Side-chain recognition between a minibinder and a GIY-YIG catalytic domain

The starting design is a 92-residue helical minibinder against a GIY-YIG catalytic domain-containing protein from Chitinophaga eiseniae. All structures and binding outcomes here are computed predictions, with no experimental measurement behind them.

Target sequence: MIIKASWKLPIPLTDGSVHNVIYWADMEKVSNKAGCYCFCNKYGNSISIVYIGKAKNLKKRIEQQFLNNVRLMIGLKNFGNGTRILMYCEVETRMHEKLKILESQLIKSAAVNGHTLLNVHGTRKLVKHEIEFIKTNKAARTIFERKMKVFS

Starting design: SNISPAAIKEVLEGLIDLNDEMMAAMDEDDDEESENMKAVRQVAYIVLDMYNSGPTDDMKRKIRKIIKKSEKNEQSEAQRRIFSSVLRLLDQ

This is the structural model for those sequences.
């Protein structure tokens, strides 16, 4: 089975004071489609992933993270030098049941590649899957290959 | 006031843990922030500022105001306990 997703252009985090929170972003750029998202720190050519999540509605869930996820916002604030960015990818609507699998694979791939995530729980045991990113960009290719295979 | 950084950090971690529990209780489809979640978040961010920059009278006043206002809402035992711990921290 192949899970297909498309990376969108990364969005820099901005000051969240207008919303009485630490960070915000240009949320007009984020769709209401399903997908996965990463909060990251970019320093020079390096990208460190801080948190990975999934959503049935990306815009709604990412706004919820900015408003309500205190642990994440503090973790981003205290990460150190660099620019905070949001990365996200979209999946087709029929792939909603596969969001957990996609999220788990992104978390596992990030952990294997040495990223220290605020996601405290490990990956689930998964049925063999392939992930293909139909669209990608420089930031996403720094971390995630265009095609990824799950090892059983 | 003689508030130790370690005491501030312990209280902050309690607030973060409570926020995690509240986040876990939210349905993705029912995602509006409640008044209690807002109070916990606001107190946590001021306590974070206390940890990073040291306590000020203004920070203490803001926290007390938020906690007092939140008493008008129905609160969980967990929230009452951590807010009591916050108030004890401020009275040091």

The binder presents two helices and their connecting loop. On helix 1, Asp17 and Asp20 form salt bridges with target Arg71, while Asn19 hydrogen-bonds to the backbone of target Asn68 and Val70. On helix 2, Arg41 bonds to the backbone of target Asn20 and Leu67, and Tyr45 and Leu48 cover a nonpolar patch formed by target Ile22, Val70 and Ile74. The loop lies beside target Lys60, Gln64 and Asn68. Each mutant is made from, and compared with, the current lead, initially this design.

1. Asp29Glu, in the loop, is predicted to boost binding. Aspartate offers only a backbone hydrogen bond to target Lys60. Glutamate, one methylene longer, bonds to the backbone of target Lys56 and Asn57, lies against Lys60 and Arg61, and bonds through its own backbone to Gln64. Binder Asp30 also gains a salt bridge to target Lys60. The extra reach probably seats the acidic loop on this basic surface, and the mutant becomes the current lead.

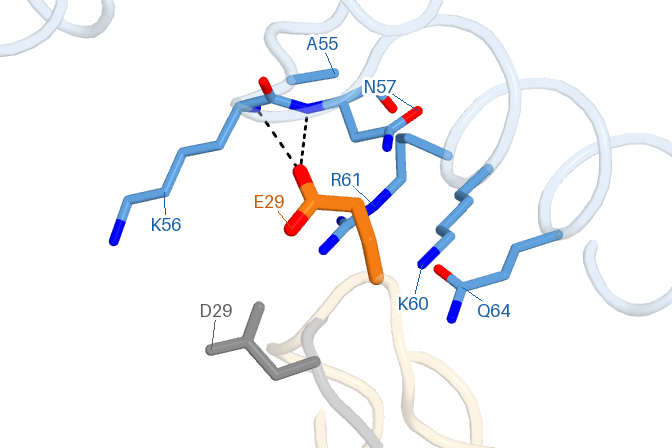
Asp29Glu beside target Lys56, Asn57, Lys60, Arg61 and Gln64, with the old side chain gray, the new one orange and target residues blue. Dashes in these pictures mark polar contacts in a single prediction; the description keeps to bonds found in a majority of the models.

2. Gln42Leu, on helix 2, leaves computed binding essentially unchanged. Glutamine has no stable contact and leucine only grazes target Asn20, apparently burying too little surface to matter. The substitution is not kept.

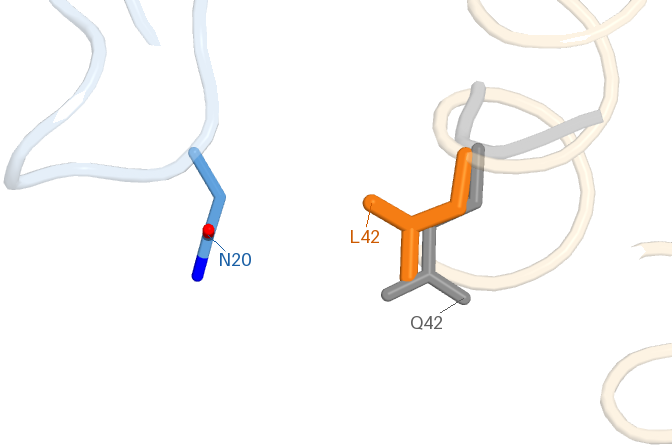
Gln42Leu near target Asn20.

3. The loop substitution Glu33Asp scores below the current lead. Both acids rest against target Asn68, but with the shorter one binder Met26 loses its contact there, and binder Arg41 trades its bond to the target Asn20 backbone for one to Asn68. The cost may lie in these disturbed neighbours.

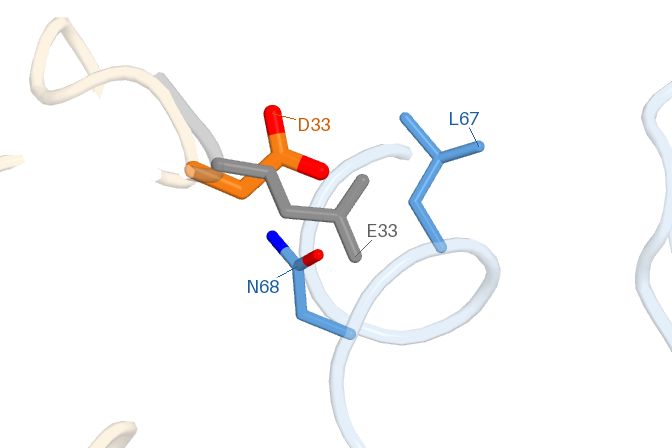
Glu33Asp with target Leu67 and Asn68.

4. Asp17Asn, on helix 1, is predicted to be harmless but brings no gain, so the lead stands. A hydrogen bond replaces the salt bridge to target Arg71. A neutral partner may suffice because binder Asp20 still pairs with that arginine.

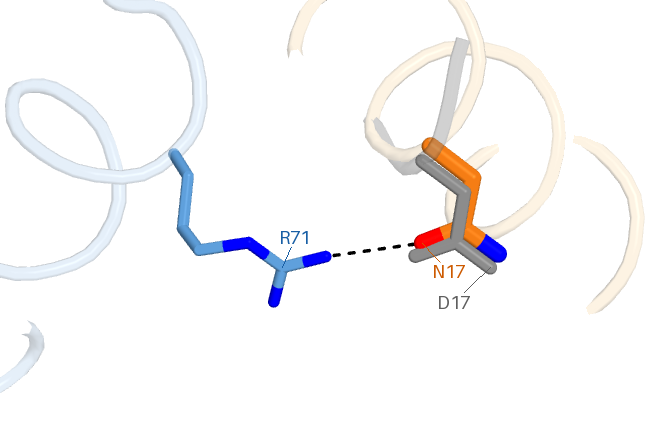
Asp17Asn facing target Arg71.

5. With Glu28Pro and Glu29Asn together, computed binding goes down. Neither new loop residue holds the target: the backbone bond from position 28 to target Gln64 disappears, along with the whole Glu29 network and the Asp30 salt bridge. Proline restricts the backbone and asparagine is short and neutral, so either could be responsible.

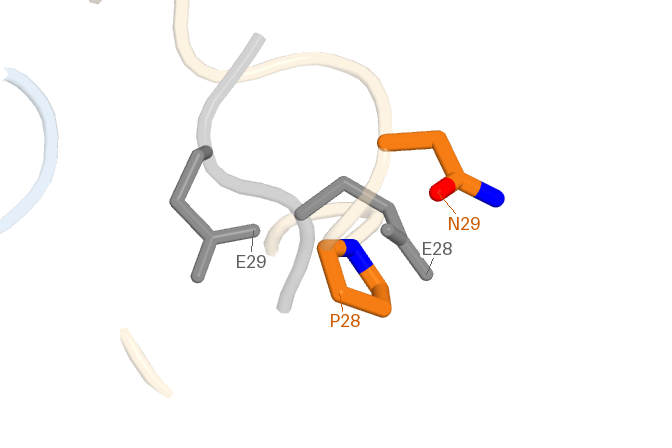
Glu28Pro and Glu29Asn, with the old binder laid onto the new pose and no target residue near enough to draw.

6. Glu33Gln with Tyr45Val is expected to reduce affinity sharply. Gln33 hydrogen-bonds to target Asn68, although binder Met26 again loses its contact there. On helix 2, valine lacks the reach of the tyrosine ring and abandons target Ile22, Val70 and Ile74. Uncovering this patch is a plausible cause, though the two substitutions are not separated.

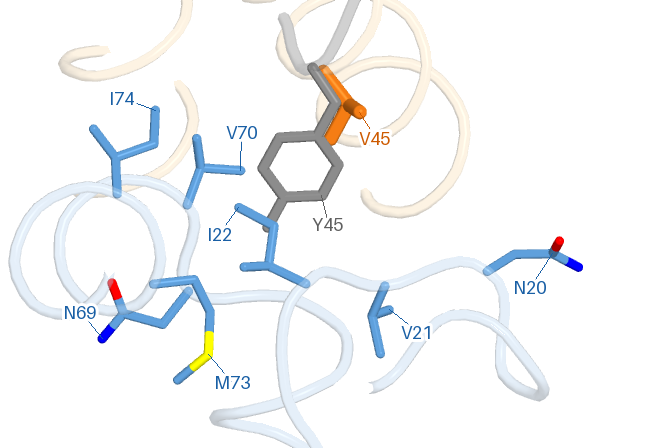
Tyr45Val opposite target Ile22, Val70, Met73 and Ile74.

7. The pair Asn19Tyr and Met37Trp scores far below the current lead. No reliable bound arrangement emerges, so the new contacts cannot be described. Originally Asn19, on helix 1, bonds to the backbone of target Asn68 and Val70, and Met37, on helix 2, leans on Asn68. Two aromatic rings may overcrowd this region, and tyrosine cannot reproduce the geometry of the small amide.

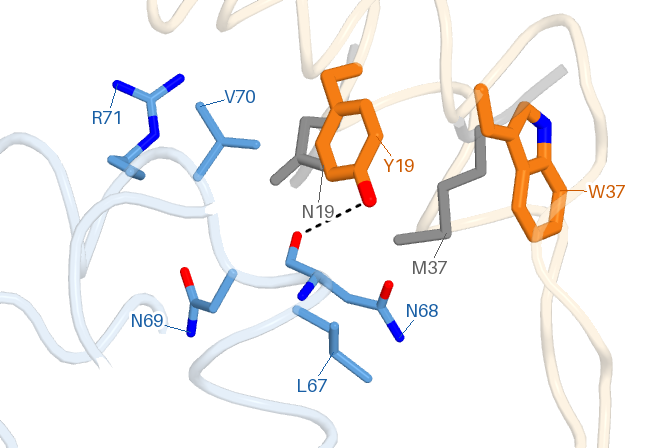
Asn19Tyr and Met37Trp around target Asn68, Asn69 and Val70.

8. Asp31Gly with Leu48Phe is expected to enhance affinity. On helix 2, leucine touches target Ile74 and Lys77, whereas the larger phenylalanine also reaches Ile22 and Asn78. In the loop, Gly31 keeps the backbone bond to target Gln64, Asp27 takes over from Glu28 in making another, and Glu28 gains a salt bridge to target Arg61. Fuller nonpolar coverage and a more pliable loop could both contribute. The double mutant becomes the current lead.

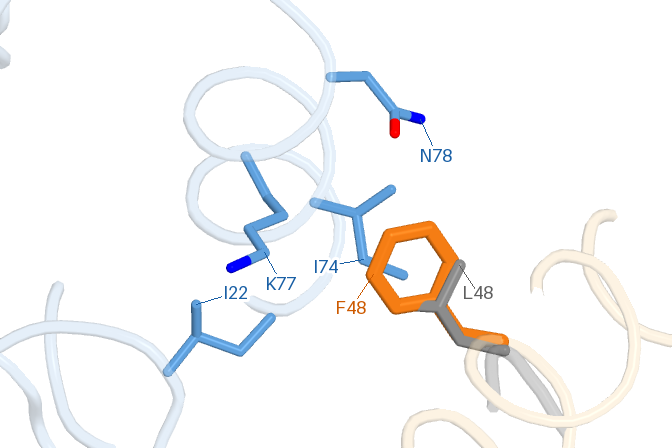
Leu48Phe among target Ile22, Ile74, Lys77 and Asn78.

9. Glu29Gln with Asp30Asn is predicted to diminish binding. Both loop amides lose hold of the target, giving up the Glu29 network and the salt bridge to target Lys60. Binder Asp27 replaces Glu28 as the partner of target Arg61, apparently without making up the loss. Since shapes change little, the result suggests that charge matters here.

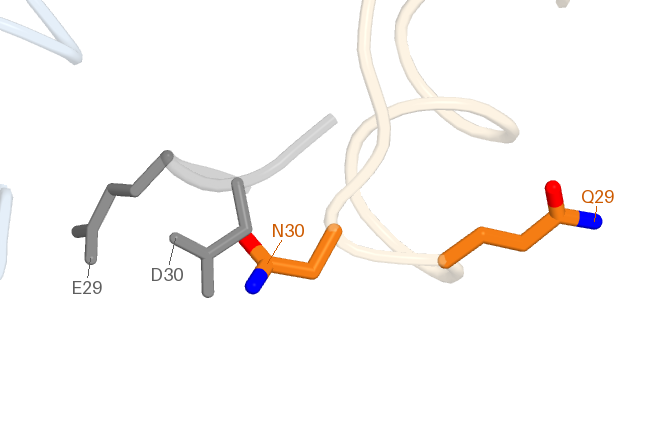
Glu29Gln and Asp30Asn, with the old binder laid onto the new pose and no target residue within drawing range.

10. Computed binding falls with Glu33Lys. Lysine makes no lasting contact with target Asn68, and binder Met26, Asp27 and Glu28 lose contacts with target Asn68, Gln64 and Arg61, respectively. The reversed charge may unsettle a loop that faces basic residues.

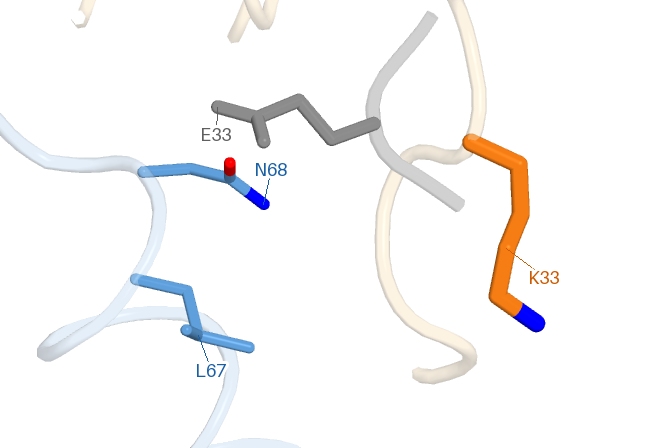
Glu33Lys near target Leu67 and Asn68.

11. Glu33Ser is also predicted to be harmful. Serine hydrogen-bonds to target Asn68, yet the same three loop contacts vanish. Every replacement at position 33, whether acidic, neutral or basic, has cost Met26 its contact with target Asn68. Glutamate's length and charge together seem to support the loop in a way that a new hydrogen bond does not.

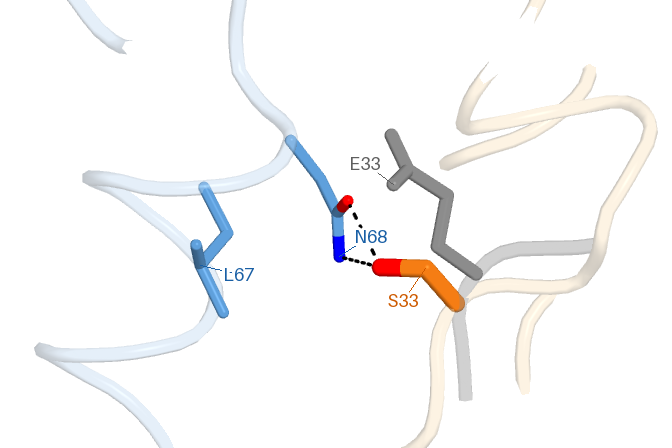
Glu33Ser beside target Leu67 and Asn68.

12. Combining Glu29Gln with Phe48Lys makes computed binding go down steeply. Gln29 again disengages. Lys48 still touches target Ile22 and Ile74 but loses Lys77 and Asn78, and it brings a positive charge to a greasy patch beside a target lysine. The loss exceeds that of mutant 9, which shares Glu29Gln, hinting that Lys48 carries its own penalty.

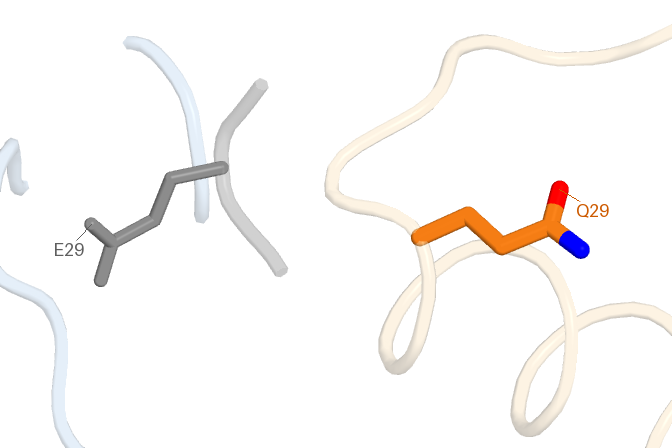
Glu29Gln, with the old binder laid onto the new pose and no target residue close enough to show.

13. Met26Ile, in the loop, scores below the current lead. Methionine spans target Gln64 and Asn68, while isoleucine merely brushes Gln64. Binder Asp27 and Glu28 also lose their links to target Gln64 and Arg61. A long, flexible side chain probably fits here better than a β-branched one.

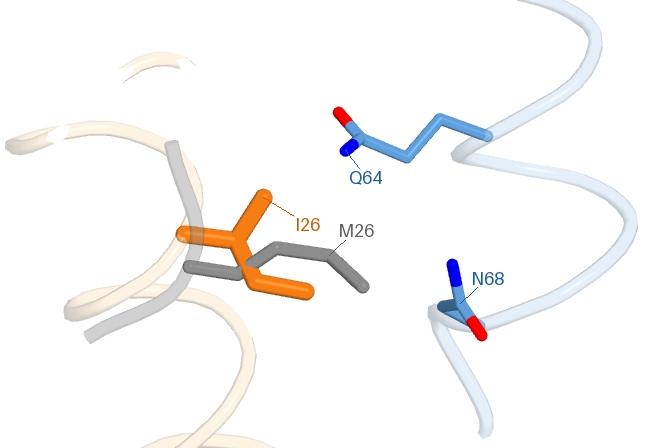
Met26Ile with target Gln64 and Asn68.

14. Lys62Arg scores level with the current lead and is not adopted. The position lies on helix 3, where neither side chain engages the target, and the charge is conserved.

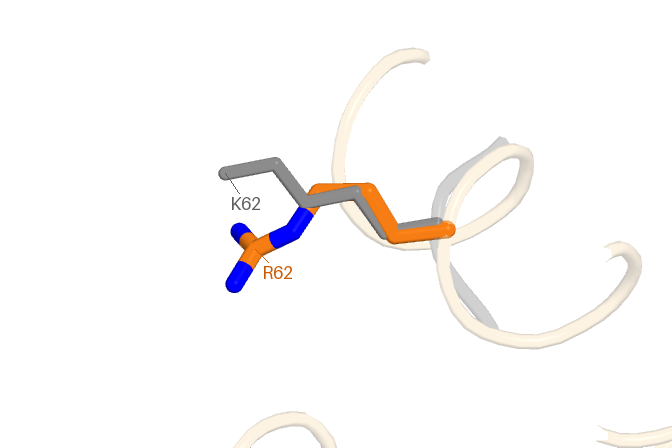
Lys62Arg, with no target residue near enough to draw.

15. Asp17Gln together with Glu29Leu is expected to reduce affinity. Gln17 makes only glancing contact with target Arg71 in place of a salt bridge, and Leu29, which has no polar side-chain group, loses the whole Glu29 network. Mutant 4 tolerates a neutral residue at position 17, so the loop is the likelier source of the loss.

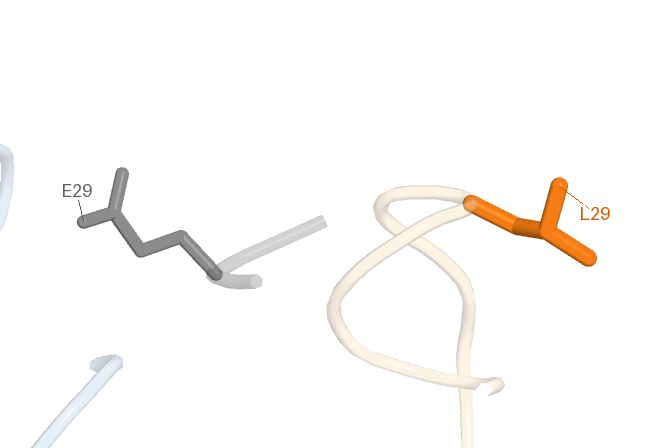
Glu29Leu, with the old binder laid onto the new pose and no target residue in range.

16. On helix 1, Asn19Ile with Asp20Glu is predicted to diminish binding greatly. Isoleucine still touches target Val70, but its side chain cannot bond to the backbone of target Asn68 and Val70. Glu20 keeps the salt bridge to target Arg71 without aspartate's close packing. Binder Ile16 moves from target Ile74 to Val70, suggesting a shifted helix, although neither substitution can be blamed alone.

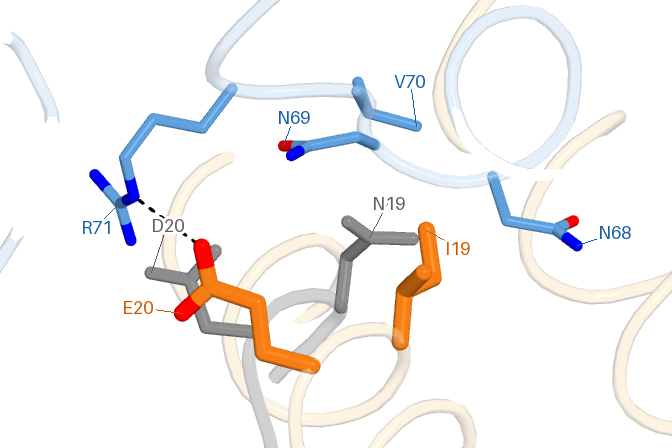
Asn19Ile and Asp20Glu facing target Asn68, Asn69, Val70 and Arg71.

17. Tyr45Asp alone scores far below the current lead, and the binder can no longer be placed reliably. A short, charged group replaces the ring covering target Ile22, Val70 and Ile74. Together with mutant 6, this suggests that the patch needs a large, mostly nonpolar partner.

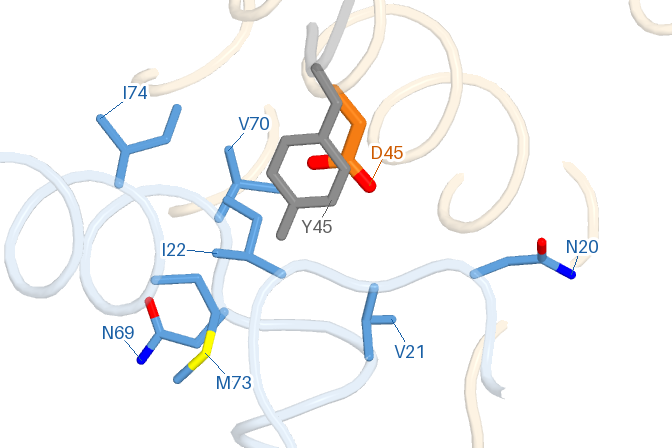
Tyr45Asp opposite target Ile22, Val70, Met73 and Ile74.

18. Glu13Asp with Met23Leu, both on helix 1, is predicted to be harmless, with no clear gain. Position 13 gives up only a marginal contact with target Arg71, and leucine rests on target Asn68 and Asn69 just as methionine does. Neither substitution is kept.

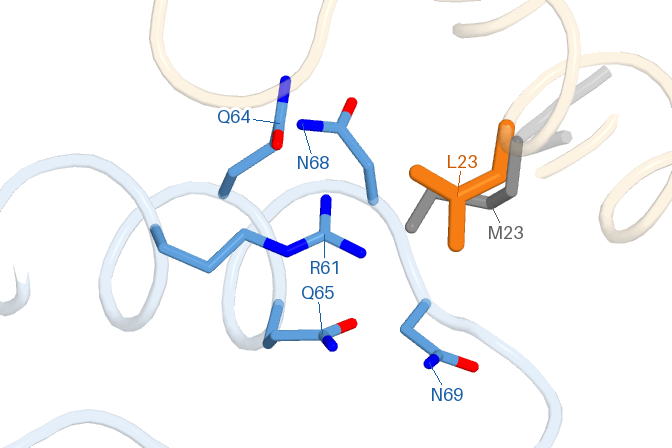
Met23Leu near target Gln64, Gln65, Asn68 and Asn69.

The best design overall is mutant 8, carrying Asp29Glu, Asp31Gly and Leu48Phe. It scores far above the starting design, and its interface is modelled with confidence.

Final design: SNISPAAIKEVLEGLIDLNDEMMAAMDEEDGEESENMKAVRQVAYIVFDMYNSGPTDDMKRKIRKIIKKSEKNEQSEAQRRIFSSVLRLLDQ

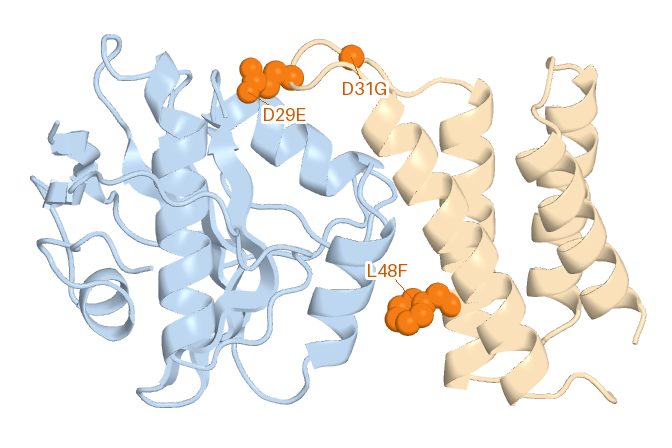
The whole final complex, with the target pale blue, the binder pale orange and side chains that differ from the start as orange spheres.

For this target, the predictions favor aromatic cover for the Ile22, Val70 and Ile74 patch, supplied by binder Tyr45 and Phe48, the latter introduced only alongside Gly31. They favor an acidic loop against target Lys60 and Arg61, with Glu29 reaching the target backbone and Glu28 and Asp30 forming salt bridges. Binder Met26 and Glu33 suit the surface around target Gln64 and Asn68. The small amide of binder Asn19, the Asp20 salt bridge to target Arg71 and the backbone-binding Arg41 are worth retaining, although none is tested alone. Binder positions 13, 17, 23, 42 and 62 tolerate the single or paired changes of mutants 2, 4, 14 and 18 without gain. The predictions argue against small or charged residues on the nonpolar patch, neutralizing position 29, replacing Glu33, β-branching at 26, and crowding positions 19 and 37 with aromatic rings.